# Mutations in an antibody Fv directed at an Enterobacterales phage protein

Target, a phage protein from Enterobacterales: MMNNTKLKESACDELIYATSILNIIINDNVMPSDNMFNAIESAVANIERAKENVSSINTDKSPKPIGKIKISDNDTIETAVGCILNTLETAINLKVAEESGHIKNYDIQITNLIQSAKLNLETVYEKVSFTEA

Starting Fv, numbered sequentially along each chain: VH: EVQLVQSGAEVKKPGASVKVSCKASGYPFTFYRMHWVRQAPGQGLEWIGYIIPYFGRATYRRKFQGRVTMTADTSTSTVYMELSSLRSEDTAVYYCARLRLPGRRDDKGDYWGQGTLVTVSS VL: DVQVTQSPSSLSASVGDRVTITCRSSQSLSDDDGDNDLSWYLHKPGKAPQLLIYEASNRASGVPDRFSGSGSGTDFTLTISSLQPEDFATYYCQQYYDGTYTFGQGTKVEIK

The two are predicted to dock like this:
Amino acid sequence: MMNNTKLKESACDELIYATSILNIIINDNVMPSDNMFNAIESAVANIERAKENVSSINTDKSPKPIGKIKISDNDTIETAVGCILNTLETAINLKVAEESGHIKNYDIQITNLIQSAKLNLETVYEKVSFTEA
Amino acid sequence: EVQLVQSGAEVKKPGASVKVSCKASGYPFTFYRMHWVRQAPGQGLEWIGYIIPYFGRATYRRKFQGRVTMTADTSTSTVYMELSSLRSEDTAVYYCARLRLPGRRDDKGDYWGQGTLVTVSS
Amino acid sequence: DVQVTQSPSSLSASVGDRVTITCRSSQSLSDDDGDNDLSWYLHKPGKAPQLLIYEASNRASGVPDRFSGSGSGTDFTLTISSLQPEDFATYYCQQYYDGTYTFGQGTKVEIK
Repeated sequence: MMNNTKLKESACDELIYATSILNIIINDNVMPSDNMFNAIESAVANIERAKENVSSINTDKSPKPIGKIKISDNDTIETAVGCILNTLETAINLKVAEESGHIKNYDIQITNLIQSAKLNLETVYEKVSFTEA
Repeated sequence: EVQLVQSGAEVKKPGASVKVSCKASGYPFTFYRMHWVRQAPGQGLEWIGYIIPYFGRATYRRKFQGRVTMTADTSTSTVYMELSSLRSEDTAVYYCARLRLPGRRDDKGDYWGQGTLVTVSS
Repeated sequence: DVQVTQSPSSLSASVGDRVTITCRSSQSLSDDDGDNDLSWYLHKPGKAPQLLIYEASNRASGVPDRFSGSGSGTDFTLTISSLQPEDFATYYCQQYYDGTYTFGQGTKVEIK
């Protein structure tokens, strides 16, 4: 049996790692592009593991929805994670396009996307950390 | 090289407070929790709690709830543990520690501070 | 909080002896992955505690082969196959199953 407390702690640890990575990216004005790509991929892996851990939290006494009853903070968290991952993908795609010469002067927009992803991820952490296990 | 360097020994009277510091170096400070553990003379190890420096959020053992406060200063990579309403049984060596992360199979070790002796006497 | 209790509280042994220390938990420490949330520590006066075993059976970095851990669920064992002079110390189990990190009361291993 998987311990809900351990799943929650593991998800929180992954989110701590991901938010710290994104914070480093937005505060490093001279980070090489390869380092940025690798750091974002590492953060994405952390976020995906956190999502999996949260979705695995066992609510044994929670009934499956019968008709109109909905039981899931997971749905809200999963939607937020999806938005965060899409935002990071957009930032990566803009950076690739800028490196390829297809667009120019997108540094501020890329930083704003990563900042937005970080802030939303901090909100996800708060939701997970306050969830009863 | 990971290092945790704690503040020096303290002598306090009953009813006072003590604040012990732990300065971290050699690793990304905000990535990991910081634990506090104590040992009173002739007694075993006792876990007090941990703090998550990035969020400033702490978890305390129930026994210490209401008397302990942990804080972190990310600009100096330092965590603090303050214990209030001191009693003689709080005399102990206090350690900060970055404990191995559970569920991370590649994380094979702990890092501990040198310990800080806090003496509570009349 | 999950509690862990060690046995014996102390023992006397000679260099070369096989030493066995047990730890019993108030509830199972096993998860679905087969991991057991139990560690073993060595502690000497004036030194910081040293992690020996994690997840019940895995040796921490730099720990000699003579130290081994076994057990699952509620019952765990630390074995020192051939006691060395540097092994005279107090040993602790620690659970981390329930979001707290409780230590056993300790087992002091003394020279005979």

All structures and binding outcomes described here are computational predictions, and none has been measured.

## Glycine in place of VL Asp33

VL Asp33, in CDR-L1, only grazes target Met2. With glycine here, predicted binding is stronger, and the mutant becomes the parent. Gly33 forms a backbone-to-backbone hydrogen bond with target Met1. Its flexibility may let the loop settle against the target's N-terminus.

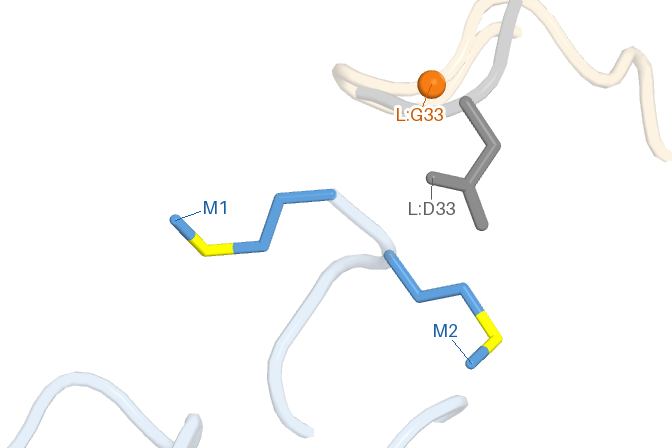
Glycine in place of VL Asp33 near target Met1 and Met2, with the old side chain in gray, the new residue in orange and target residues in blue. Each close-up shows one of several predicted models, with close polar atoms joined by dashes; the description keeps to bonds found in a majority of the models.

## Glycine in place of VH Arg57

In CDR-H2, VH Arg57 makes a salt bridge with target Glu126, hydrogen-bonds to Ser129 and rests against Phe130. Computed binding goes down sharply with glycine, and the parent is kept. The mutant has no reliably modelled pose. Removing a long, positive side chain, loosening the backbone, or both could be responsible.

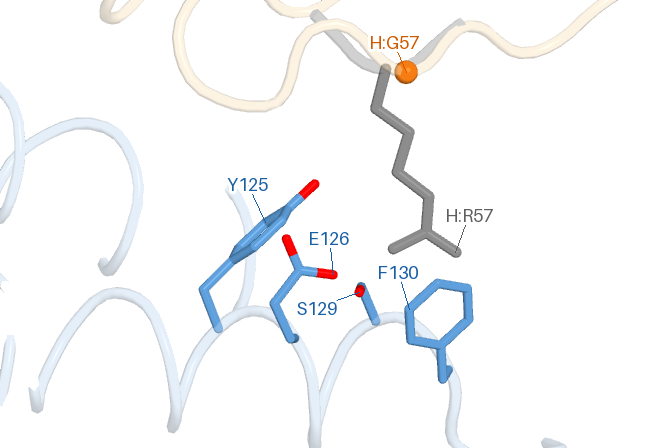
Glycine in place of VH Arg57, overlaid on the parent's pose, with target Tyr125, Glu126, Ser129 and Phe130.

## Leucine in place of VL Gly99

VL Gly99, in CDR-L3, lies at the edge of contact with target Thr5 and Glu9. Leucine is expected to hurt and is not retained. It packs against both residues, and VH Arg33 gains a salt bridge with target Glu9, so the contacts do not explain the loss. The loop may need a conformation that glycine adopts more easily.

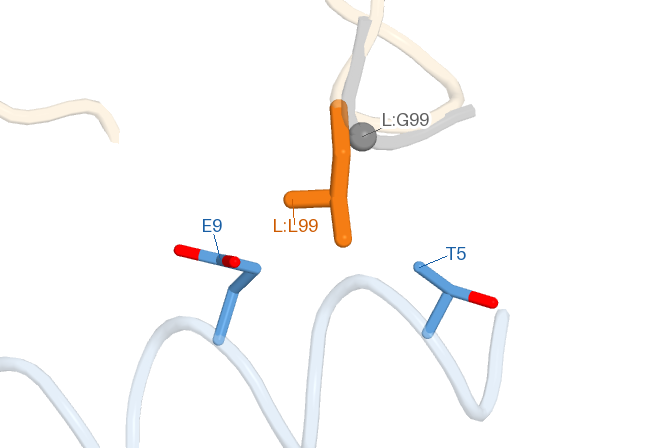
Leucine in place of VL Gly99, beside target Thr5 and Glu9.

## Histidine in place of VH Tyr54

VH Tyr54, in CDR-H2, lies against target Thr19, Ser20, Asn23 and Glu122, and hydrogen-bonds to the last of these. The modelled interface deteriorates greatly with histidine, so tyrosine stays. The mutant cannot be placed with confidence. The smaller, polar ring may keep the constraints of a flat side chain while failing to reach target Glu122.

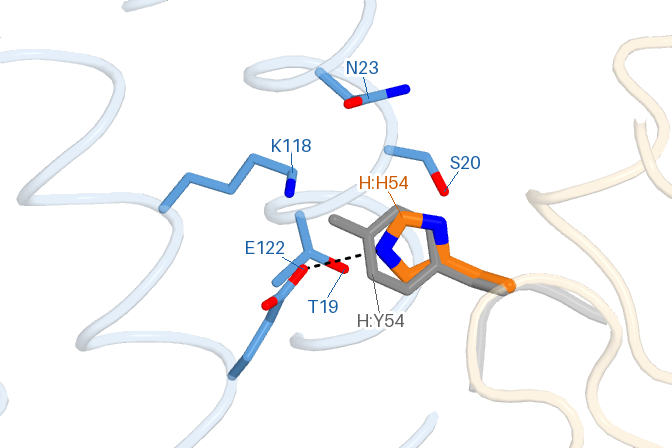
Histidine in place of VH Tyr54, with target Thr19, Ser20, Asn23 and Glu122.

## Phenylalanine in place of VH Tyr54

This mutation keeps the ring of VH Tyr54 and removes the hydroxyl that bonds to target Glu122. The mutant is predicted to bind far worse and is set aside. No dependable pose emerges. Since only the hydroxyl differs, a ring here seems to need that polar link to suit its largely polar surroundings.

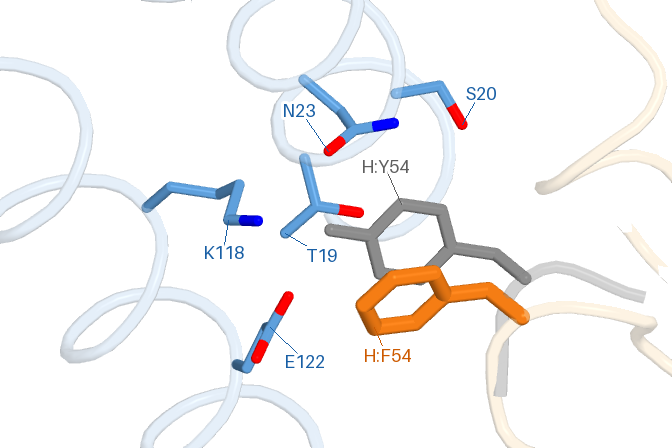
Phenylalanine in place of VH Tyr54, overlaid on the parent's pose, with target Thr19, Ser20, Asn23 and Glu122.

## Tryptophan in place of VH Phe31

VH Phe31, in CDR-H1, covers a mostly hydrophobic helical patch formed by target Tyr17, Ser20, Ile21 and Ile24. Predicted binding is much weaker with tryptophan, and the parent stands. The mutant's position on the target is uncertain. Tryptophan is also aromatic, so its larger size or different shape is the likely problem.

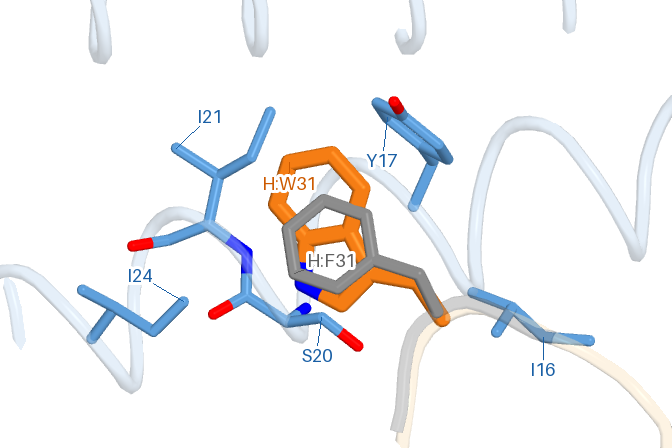
Tryptophan in place of VH Phe31, overlaid on the parent's pose, with target Tyr17, Ser20, Ile21 and Ile24.

## Glutamine in place of VH Tyr54

A flexible amide replaces the VH Tyr54 ring, which spans target Thr19, Ser20, Asn23 and Glu122. Computed binding goes down, and the mutation is dropped. Gln54 contacts target Thr19 and hydrogen-bonds to Ser20, while VH Arg33 and VL Tyr101 gain contacts with target Glu9. Glutamine may adapt better than the substitute rings, yet it covers less of the target than tyrosine.

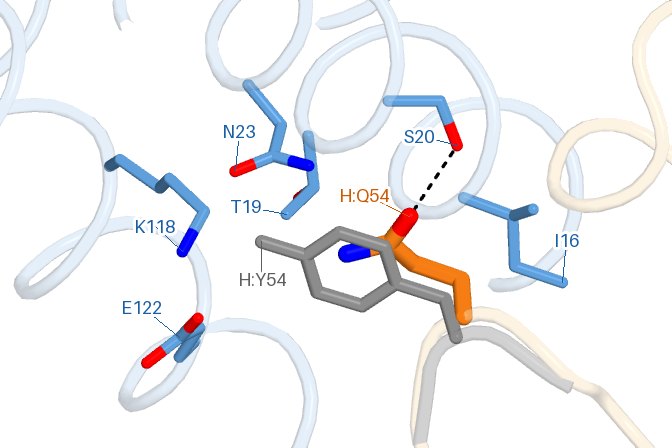
Glutamine in place of VH Tyr54, with target Ile16, Thr19, Ser20, Asn23 and Glu122.

## Tryptophan in place of VH Tyr54

Here a larger ring system replaces VH Tyr54, the hydrogen-bond partner of target Glu122. The change is expected to hurt severely, leaving the parent as it is. Modelling yields no trustworthy arrangement of the complex. The indole is probably too bulky, or holds its donor in the wrong place to stand in for the hydroxyl.

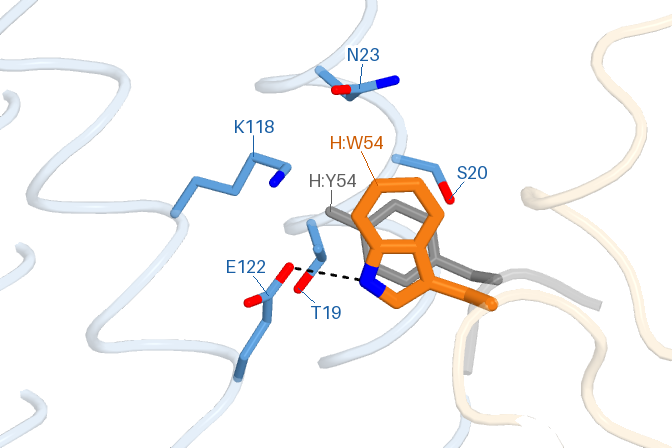
Tryptophan in place of VH Tyr54, with target Thr19, Ser20, Asn23 and Glu122.

## Lysine in place of VH Arg57

Lysine preserves the charge of VH Arg57, which engages target Glu126, Ser129 and Phe130. Predicted binding is essentially unchanged, and arginine is retained. Lys57 only brushes target Tyr125 and Ser129, so arginine's specific bonds appear dispensable. Taken with the glycine mutant, this suggests that positive charge or a less flexible backbone matters more.

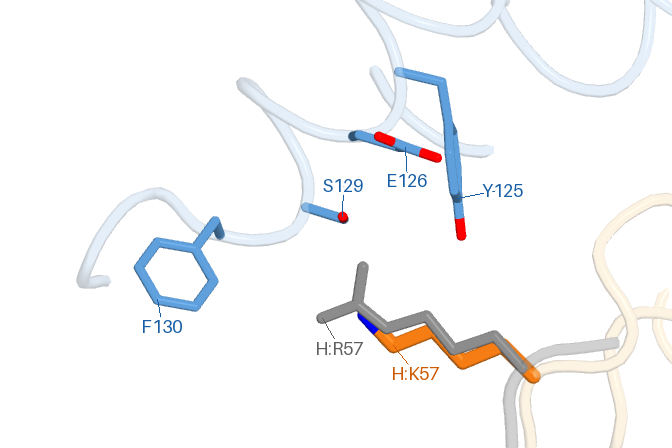
Lysine in place of VH Arg57, with target Tyr125, Glu126, Ser129 and Phe130.

## Histidine in place of VH Thr30

VH Thr30, in CDR-H1, hydrogen-bonds to target Ser20 through both backbone and side chain. With histidine the modelled interface deteriorates markedly, and the mutant is discarded. Its pose is too uncertain for contacts to be assigned. An imidazole may be too large for the close approach that these bonds require.

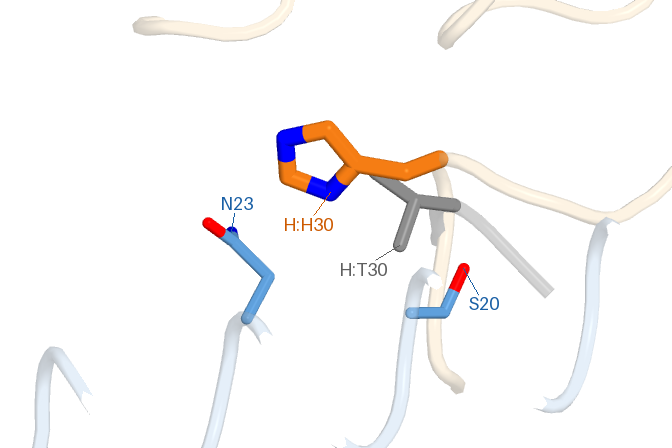
Histidine in place of VH Thr30, overlaid on the parent's pose, with target Ser20 and Asn23.

## Asparagine in place of VH Thr30

This mutation puts a small amide where the VH Thr30 hydroxyl meets target Ser20. The mutant is predicted to bind much worse, so threonine remains. No convincing pose is found. Polarity alone appears insufficient, and the exact placement of the hydroxyl probably matters.

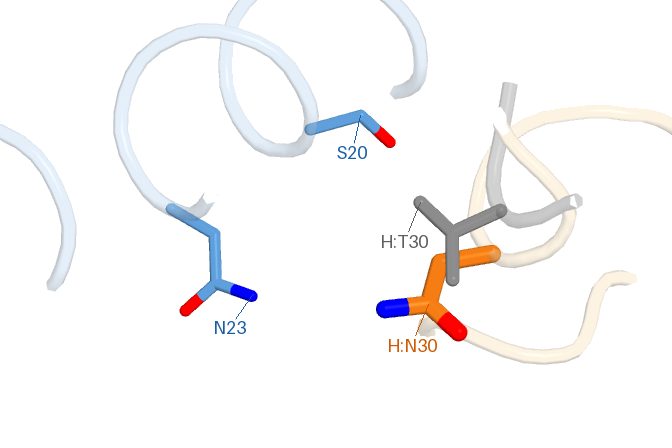
Asparagine in place of VH Thr30, overlaid on the parent's pose, with target Ser20 and Asn23.

## Tyrosine in place of VH Arg33

VH Arg33, in CDR-H1, forms a salt bridge with target Asp13 and a hydrogen bond to the backbone of target Glu9. Computed binding goes down steeply with tyrosine, which is not carried forward. The complex is no longer modelled with confidence. A neutral ring presumably cannot replace a positive charge facing this acidic stretch of helix.

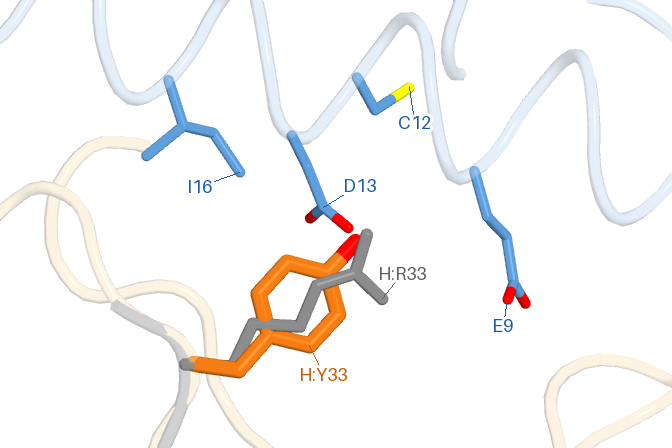
Tyrosine in place of VH Arg33, overlaid on the parent's pose, with target Glu9, Cys12, Asp13 and Ile16.

## Proline in place of VL Gly99

Proline restricts the backbone at VL Gly99, which lightly contacts target Thr5 and Glu9. Predicted binding is far weaker, and glycine is kept. The mutant lacks a well-defined pose. As with leucine, the result suggests that CDR-L3 relies on glycine's conformational freedom.

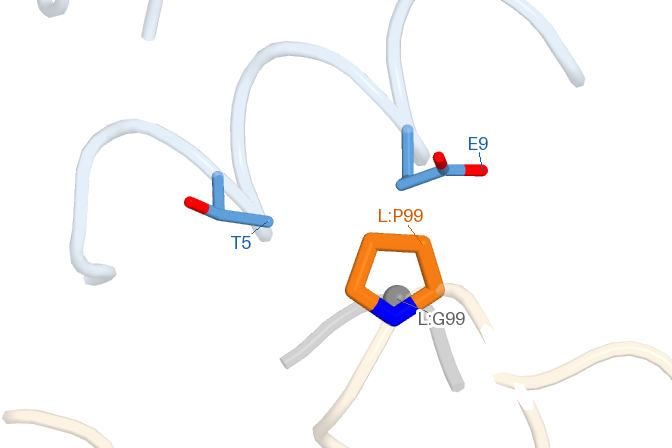
Proline in place of VL Gly99, beside target Thr5 and Glu9.

## Arginine in place of VL Tyr96

VL Tyr96, in CDR-L3, has no consistent contact with the target. Arginine is expected to help, and it joins VL Gly33 in the new parent. Arg96 itself scarcely reaches target Glu9, but VH Arg33 gains packing and a salt bridge with that glutamate, and VL Tyr101 hydrogen-bonds to it. These gains also occur in poorer mutants, so the benefit may lie instead in added positive charge near an acidic surface.

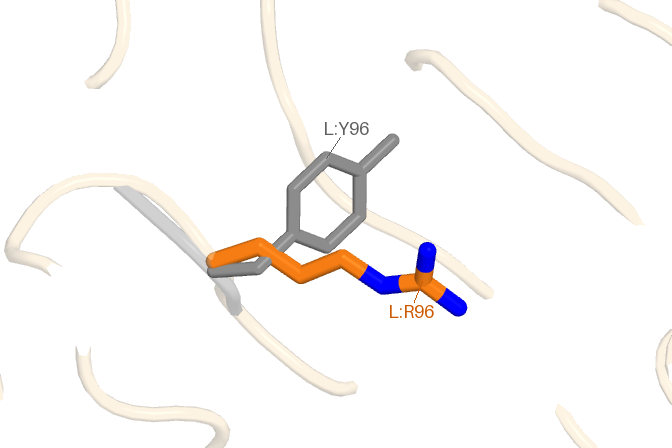
Arginine in place of VL Tyr96, with no target residue close enough to be drawn.

## Isoleucine in place of VH Tyr54

A branched aliphatic side chain replaces VH Tyr54, which contacts target Thr19, Ser20 and Asn23 and bonds to Glu122. The modelled interface improves, and this mutant becomes the parent. Ile54 gives up target Glu122, keeps the other contacts and adds Ile16. Nearby, VH Ile52 and VH Arg57 now pack against target Tyr125, and VH Phe55 against target Leu15. VH Arg57 leaves target Phe130, and VH Arg33 loses its packing and salt bridge with target Glu9.

A compact hydrophobic residue may let CDR-H2 seat more closely, outweighing the hydrogen bond that a ring seems to need. The other mutations at this position are modelled without VL Arg96, so the comparison with them is imperfect.

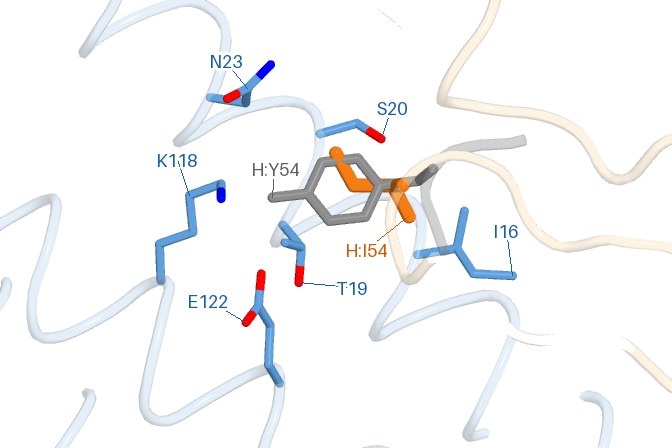
Isoleucine in place of VH Tyr54, with target Ile16, Thr19, Ser20, Asn23 and Glu122.

## Glutamate in place of VH Phe31

This mutation introduces a carboxylate where VH Phe31 meets target Tyr17, Ser20, Ile21 and Ile24. The mutant is predicted to bind far worse and is not adopted. Glu31 retains only target Tyr17, VH Thr30 loses its backbone bond to target Ser20, and VH Arg104 comes away from target Tyr17. New contacts elsewhere, with target Glu9 and Met2, do not compensate. A charged group probably suits this hydrophobic patch poorly.

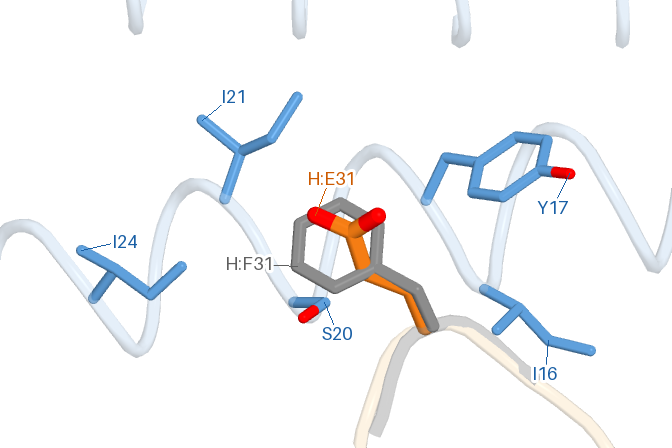
Glutamate in place of VH Phe31, with target Tyr17, Ser20, Ile21 and Ile24.

## The design with VL Gly33, VL Arg96 and VH Ile54

The best design carries these three mutations. Its interface is modelled with confidence, and its predicted binding is far stronger than that of the starting Fv.

Final sequence: VH: EVQLVQSGAEVKKPGASVKVSCKASGYPFTFYRMHWVRQAPGQGLEWIGYIIPIFGRATYRRKFQGRVTMTADTSTSTVYMELSSLRSEDTAVYYCARLRLPGRRDDKGDYWGQGTLVTVSS VL: DVQVTQSPSSLSASVGDRVTITCRSSQSLSDDGGDNDLSWYLHKPGKAPQLLIYEASNRASGVPDRFSGSGSGTDFTLTISSLQPEDFATYYCQQRYDGTYTFGQGTKVEIK

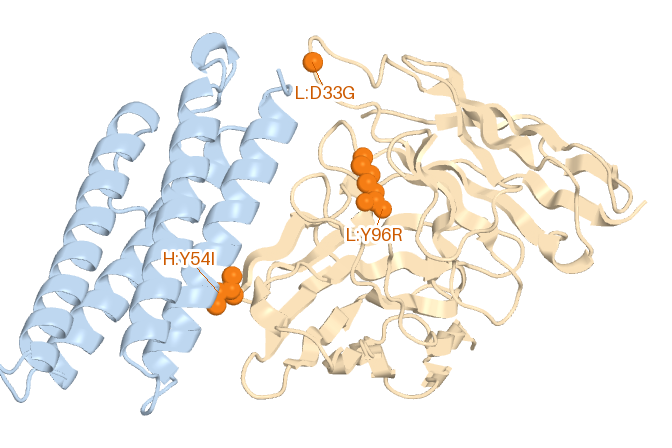
The whole final complex, with the target in pale blue, the Fv in pale orange and the side chains that differ from the start as orange spheres.

The predictions favor an interface built around the target helix running through Glu9 to Ile24. In CDR-H1, this means a small hydroxyl at VH Thr30 for target Ser20, a phenyl ring at VH Phe31 for the hydrophobic patch, and a positive charge at VH Arg33 for target Asp13. In CDR-H2, hydrophobic VH Ile52, Ile54 and Phe55 together cover target Ile16, Thr19 and Tyr125, although only position 54 is varied here. Arginine or lysine serves at VH position 57.

In VL, the predictions favor glycine at positions 33 and 99 and arginine at 96, while the unvaried Asp37 and Tyr97 meet target Lys6 and Asn3. They disfavor histidine or asparagine at VH 30, extra bulk or negative charge at VH 31, tyrosine at VH 33, glutamine or rings other than tyrosine at VH 54, glycine at VH 57, and bulk or rigidity at VL 99.